The target is 6-carboxy-5,6,7,8-tetrahydropterin synthase from Lactococcus garvieae, or possibly one domain of it.

Target sequence: MKRIYRLKFYINASHAIRWEKGIGQKHNHTWEIVCEFKGLNDKFISFFEAEKVVRNILDKFEGTYLNETPTFQNINPTLENVTEVFFERLSQDIKKVDGQLVQVEIAEKPTHIFRIEAEDDL

The starting binder is a 69-residue minibinder: SKLERYKARAEMYRRLYLAALAEGVDPADLATEAENGFYDLTTPKGRAEYYRSMYRDFRREYLEALAAQ

The site consists mostly of target loops. One stretch runs from W19 through K21, G22, I23, G24 and Q25 to K26, and another includes G63 and Y65, with E68 on a nearby helix. At the start, a binder loop lies along the first stretch, binder helix 1 reaches target G63 and E68, and helix 2 meets target I23, K26 and Y65.

All structures and outcomes here are computed, not measured. Each trial makes substitutions in the best binder so far, the incumbent, and is compared with it.

Trial 1 is F38I, in the binder loop, where the phenylalanine rests against target W19 and I23. The prediction is that binding stays about the same. Isoleucine keeps the W19 contact and touches target G22 instead of I23, so a smaller hydrophobic group seems adequate here. The starting design remains the incumbent.

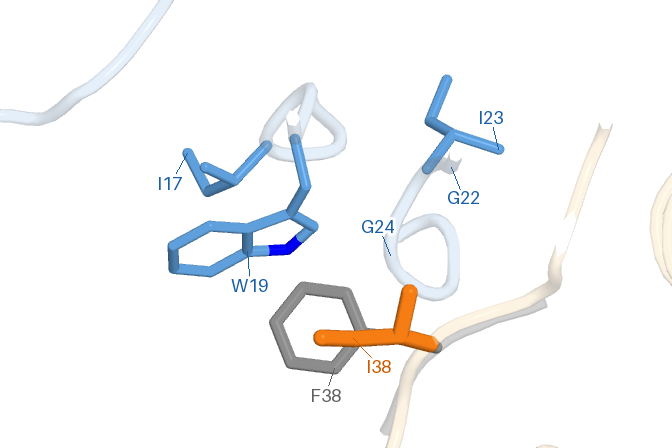
F38I near target W19, G22 and I23, with the old side chain gray, the new one orange and target residues blue. Each close-up shows one of several predicted models, with close polar atoms joined by dashes; the text goes by what most predictions agree on, which may be fewer bonds.

Trial 2 is Y39V/M54E. Loop residue Y39 pairs its backbone with that of target I23, and M54 on helix 2 lies against target K26 and Y65. Under these substitutions, the predicted interface becomes far weaker, and the binder has no reliable placement. Valine may reshape the loop, or glutamate may be costly to bury, but the two effects cannot be separated. Neither is kept.

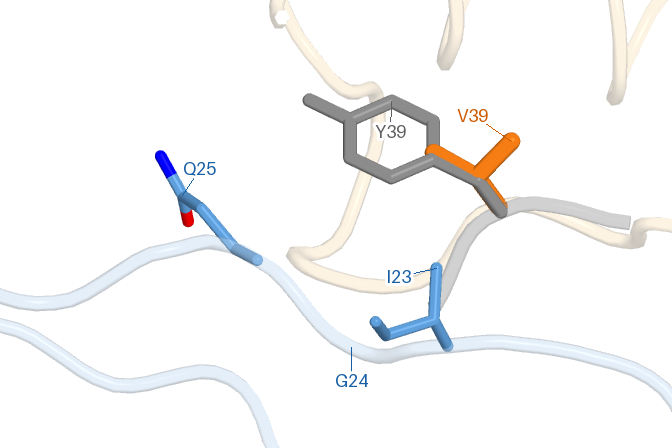
Y39V near target I23, G24 and Q25.

Trial 3, R9E/D57F, replaces the partners in two salt bridges: R9 on helix 1 pairs with target E68, and D57 on helix 2 with target K26. In the modelled complex, this variant binds far less favorably than the incumbent, and its position is uncertain. Putting an acid opposite E68 while removing one from K26 plausibly spoils the charge match. The pair is dropped.

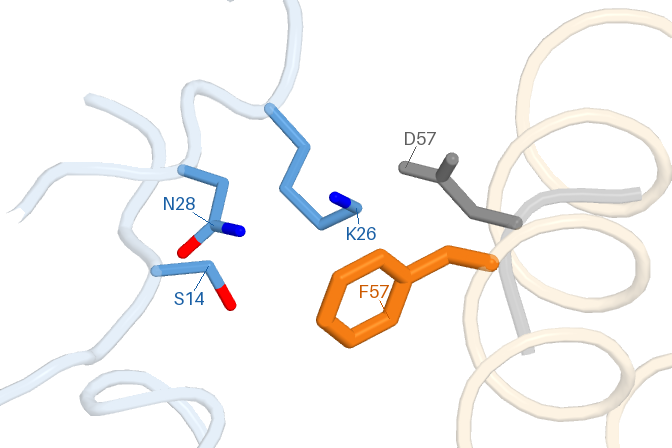
D57F near target S14, K26 and N28.

Trial 4 is F58Y, on helix 2, where the ring sits against target K26 and Y65. The binder with F58Y is a stronger predicted hit than the incumbent. Tyrosine contacts target E68 and hydrogen-bonds to it, while binder Y39 gains packing on target I23. The added hydroxyl probably helps by giving the carboxylate a donor while preserving the ring. F58Y is carried forward.

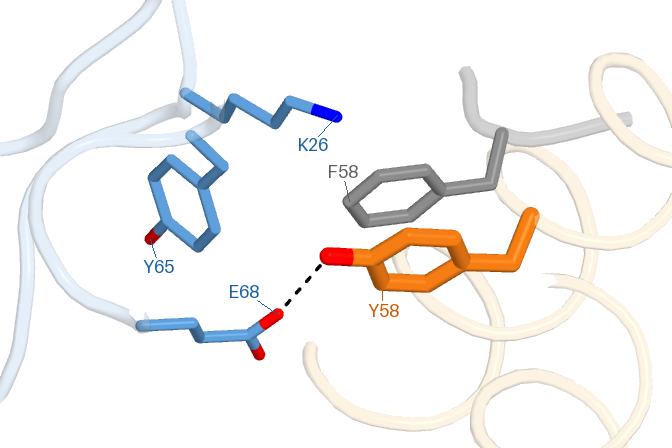
F58Y near target K26, Y65 and E68.

Trial 5, Y58K, replaces that tyrosine and its hydrogen bond to target E68. This variant is expected to bind the target worse. Lysine forms a salt bridge with E68 but also brings its positive charge close to target K26. A neutral donor seems better suited to a position between opposite charges, and Y58 stays.

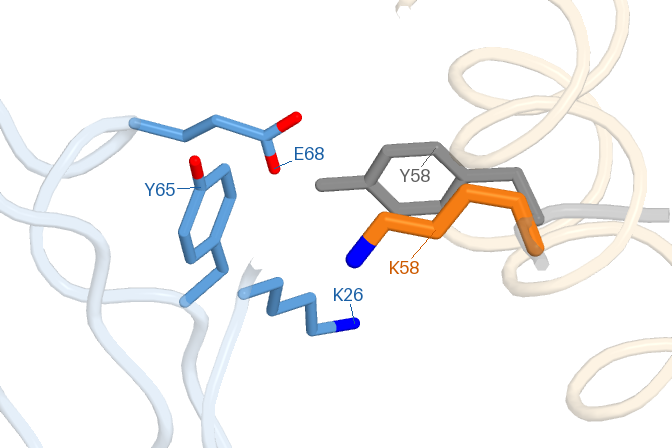
Y58K near target K26, Y65 and E68.

Trial 6 looks at M54T, shortening the helix 2 side chain that lies on target K26 and Y65. The predicted call is enhanced binding. Threonine only grazes those residues, and the contacts shift elsewhere: binder R5 and Y6 hydrogen-bond to the backbone of target G63, Y39 moves from target I23 to G24, and G37 loses its backbone bond to target Q25. Less bulk may let the binder settle differently. M54T joins the incumbent.

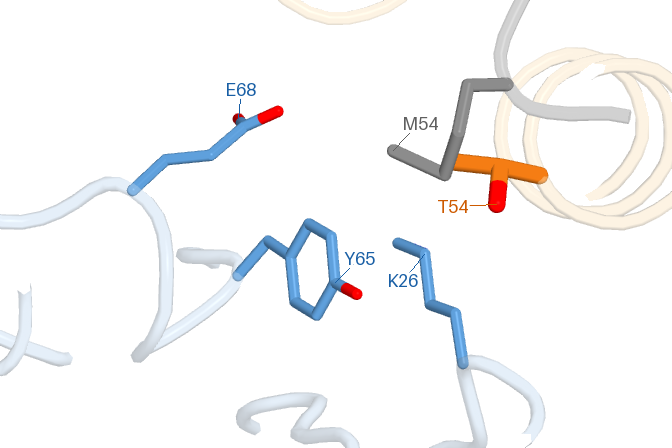
M54T near target K26, Y65 and E68.

Trial 7 is Y50M. This helix 2 tyrosine packs against target I23 and hydrogen-bonds to target Y65. With methionine, the computed interface becomes much weaker. The new side chain hardly reaches I23 and loses the bond to Y65, and binder Y6 lets go of target G63. A rigid ring with a polar group probably spans this gap better than a flexible chain. Y50 is retained.

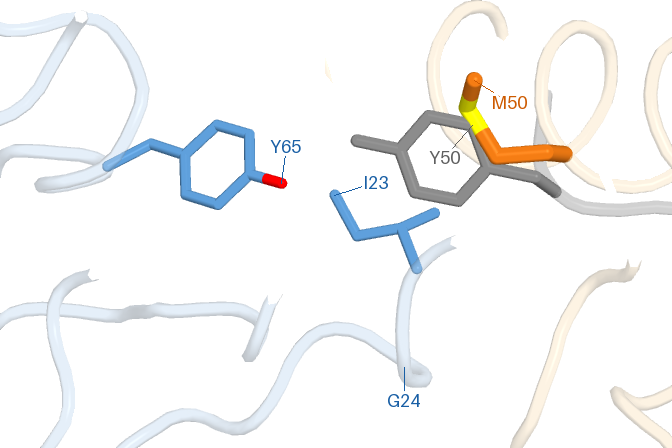
Y50M near target I23, G24 and Y65.

Trial 8 is G37S, at a loop glycine in only slight contact with target I23, G24 and Q25. The modelled variant binds far less favorably than the incumbent. Serine adds no real contact, binder F38 shifts from target K21 to I23, and Y58 loses its packing on target K26 and Y65. The side chain may disturb how this loop sits, and the incumbent stands.

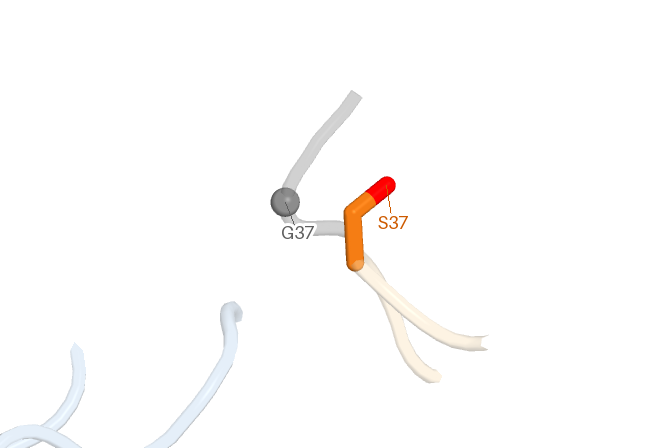
G37S, with no target residue close enough to be drawn.

Trial 9 is L41F. The loop leucine touches target G22 and I23, and its backbone hydrogen-bonds to that of target K21. The result is a weaker predicted hit. Phenylalanine keeps all these contacts, but binder R5 and Y6 lose their bonds to target G63, even as new bonds appear elsewhere. The larger ring may nudge the whole binder, so L41 stays.

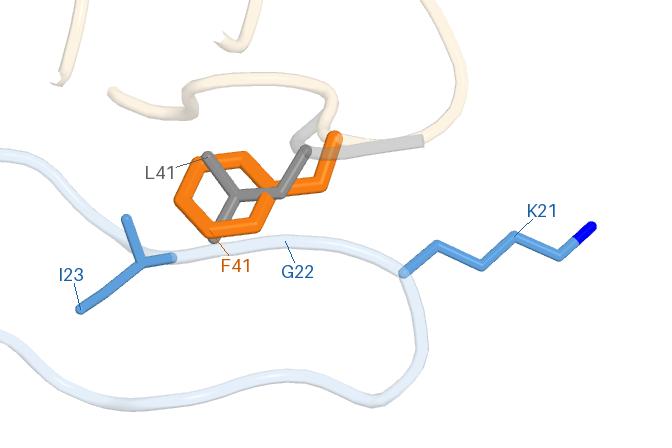
L41F near target K21, G22 and I23.

Trial 10 is D40H, at a loop aspartate that just brushes target K21. The variant is predicted to bind much worse. Histidine is equally peripheral, while binder F38 leaves K21 and Y39 shifts from target G24 and Q25 to I23. Aspartate may support the loop's shape or attract the lysine from a distance, though direct contacts do not settle this. D40 is kept.

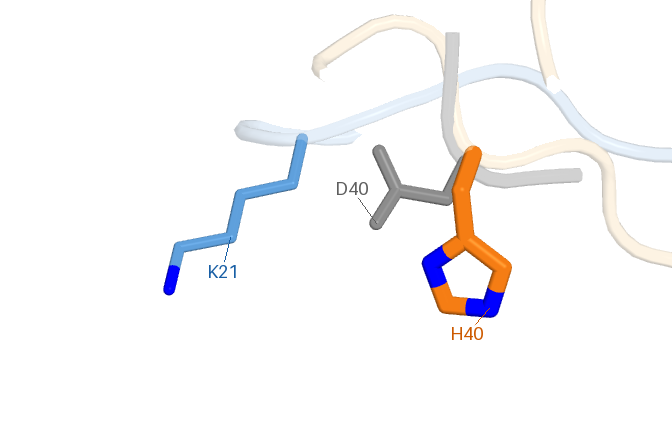
D40H near target K21.

Trial 11, G37D, returns to the glycine that skims target I23, G24 and Q25. The prediction is greatly reduced binding. Aspartate finds no partner, and packing is lost between binder F38 and target K21, Y39 and target Q25, and Y58 and target K26. As with serine, this loop seems to accommodate the added side chain poorly. The incumbent is unchanged.

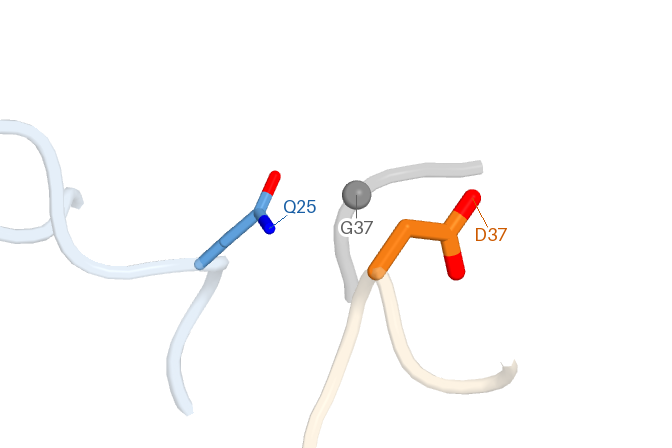
G37D near target Q25.

Trial 12 is D40L, again at the aspartate on the fringe of target K21. Under this substitution, the predicted interface becomes far weaker, with no dependable binding arrangement. Both histidine and leucine fare badly here, which suggests that the short acidic side chain matters despite its scant contact. Leucine is discarded.

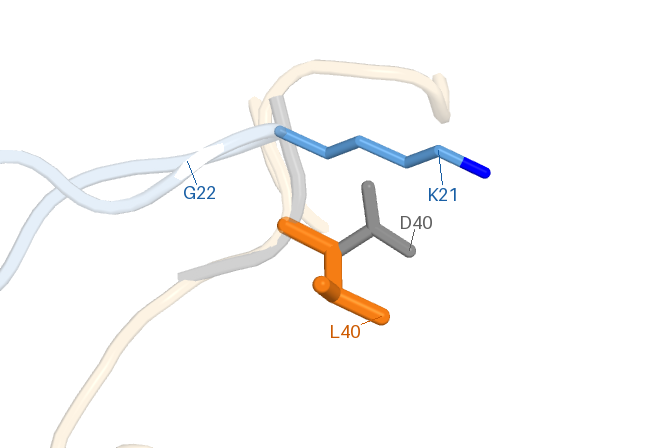
D40L near target K21 and G22, with the variant laid onto the earlier design's pose.

Trial 13 is R5L, on helix 1, where arginine hydrogen-bonds to the backbone of target G63. In the model, the variant binds less favorably than the incumbent. Leucine makes no lasting target contact, and new bonds from binder R9 and G37 do not compensate. A long hydrogen-bond donor is probably needed to reach G63, and R5 remains.

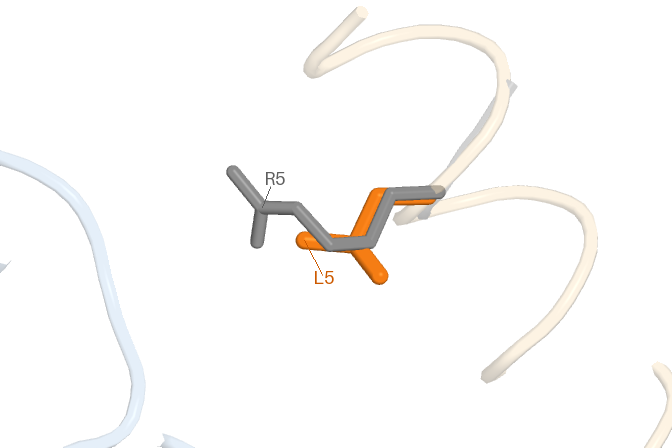
R5L, with the old binder laid onto the new pose and no target residue close enough to be drawn.

Trial 14 combines G37S/F38I. G37 lightly touches target I23, G24 and Q25, and F38 now lies against target W19, K21 and G22. This binder is a much stronger predicted hit, and both substitutions are carried forward. The two positions keep their contacts. Elsewhere, binder E33 gains a hydrogen bond to target Q25, Y39 packs on target I23 and D57 on target K26, while L41 and T42 release target K21. G37S alone was strongly unfavorable and F38I was neutral in the starting design, so the pair appears to cooperate, perhaps because isoleucine lets a serine-bearing loop reseat.

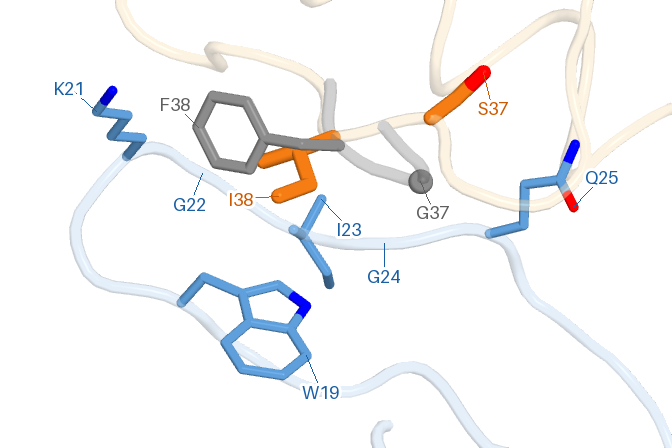
G37S/F38I near target W19, K21, G22, I23, G24 and Q25.

Trial 15 is Y13L, at a helix 1 tyrosine that hydrogen-bonds to target E68. The variant is expected to bind far worse. Leucine has no stable contact with the target, and binder Y6 also loses its bond to target G63. Tyrosine's reach and hydroxyl likely help hold this helix in place. Y13 stays.

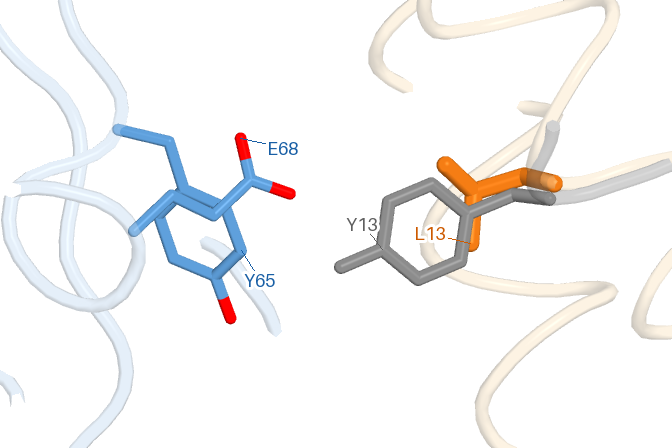
Y13L near target Y65 and E68.

Trial 16 looks at E33N/L41F, both in the loop. E33 lies against target Q25 and hydrogen-bonds to it, and L41 touches target I23. The predicted call is sharply reduced binding, with no well-defined pose. Asparagine may be too short to reach Q25, and L41F was unfavorable earlier, but their shares of this loss are unknown. Neither is adopted.

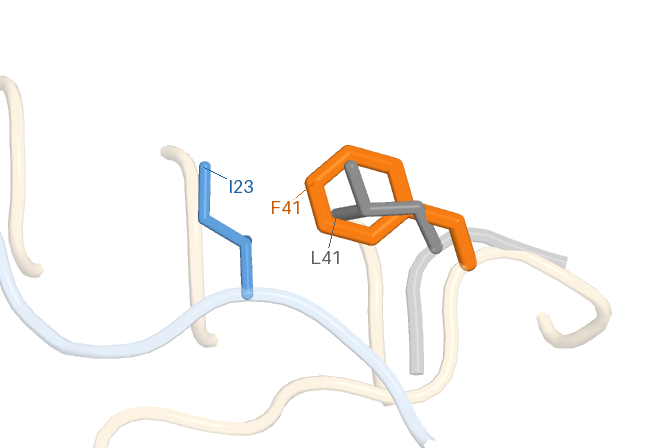
L41F near target I23, with the variant laid onto the earlier design's pose.

Trial 17 is R9S/D57W, replacing the residues that pack against and form salt bridges with target E68 and K26, respectively. The computed interface becomes far weaker, and the binder cannot be placed with confidence. As in trial 3, losing both charge pairs is a plausible cause, and tryptophan's bulk may add to it. The incumbent holds.

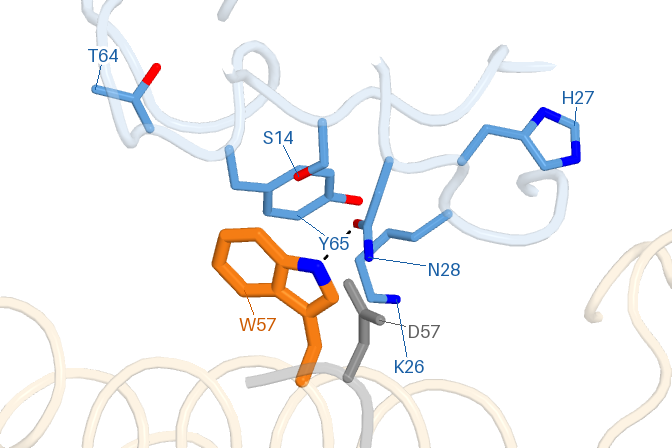
D57W near target K26, N28 and Y65.

Trial 18 is R9S/Y50H. R9 pairs with target E68, while Y50 contacts target I23 and hydrogen-bonds to target Y65. The modelled variant binds less favorably and is not kept. Serine loses touch with the target, histidine keeps the I23 packing without the Y65 bond, and binder Y58 stops packing on E68. Either substitution could be responsible. The milder loss than in trial 17 suggests that R9S alone does not explain that collapse.

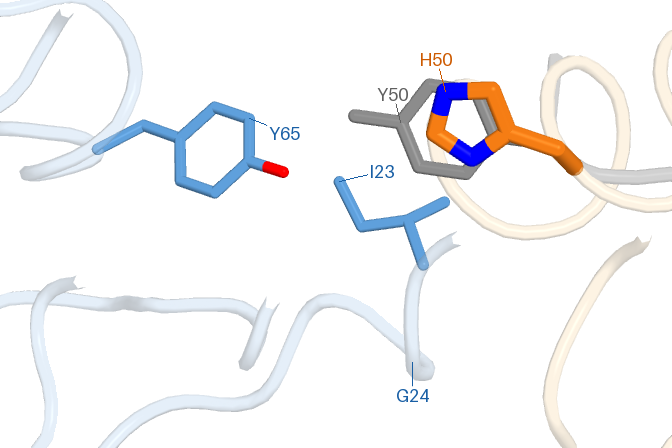
Y50H near target I23, G24 and Y65.

The best design overall comes from trial 14 and carries G37S/F38I/M54T/F58Y. It is predicted to bind far better than the start, with a confidently modelled interface.

Final sequence: SKLERYKARAEMYRRLYLAALAEGVDPADLATEAENSIYDLTTPKGRAEYYRSTYRDYRREYLEALAAQ

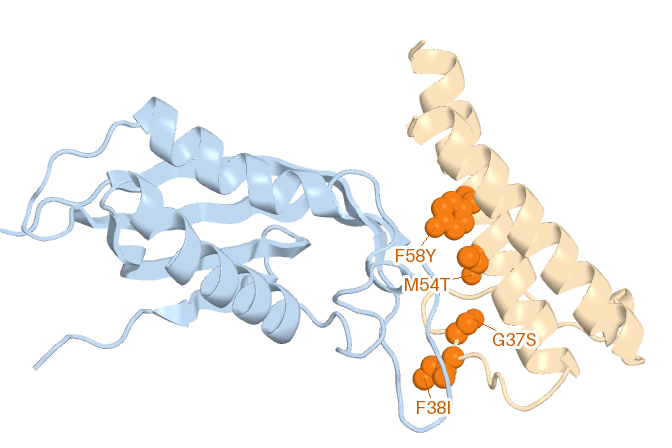
The final complex, with the target pale blue, the binder pale orange and side chains that differ from the start as orange spheres.

Against this target, the predictions favor surrounding target E68 with hydrogen-bond donors, namely binder R9, Y13 and Y58, and reaching the backbone of target G63 with R5 and Y6. Target K26 is met by the acids D57 and E61, although binder R60 remains nearby with a like charge. On helix 2, the favored choices are tyrosine at 50 to span target I23 and Y65, and the small threonine at 54.

Along the target's W19 to Q25 stretch, the predictions favor moderate hydrophobic groups at binder positions 38 and 41, with D40 retained. In the best design, Y39 pairs with the backbone of target I23 and E33 bonds to target Q25. Serine at 37 is favored only alongside isoleucine at 38. The changes to avoid are aspartate at 37, phenylalanine at 41, lysine at 58, nonpolar replacements at 5, 13 or 50, and removing the R9 and D57 salt bridges together.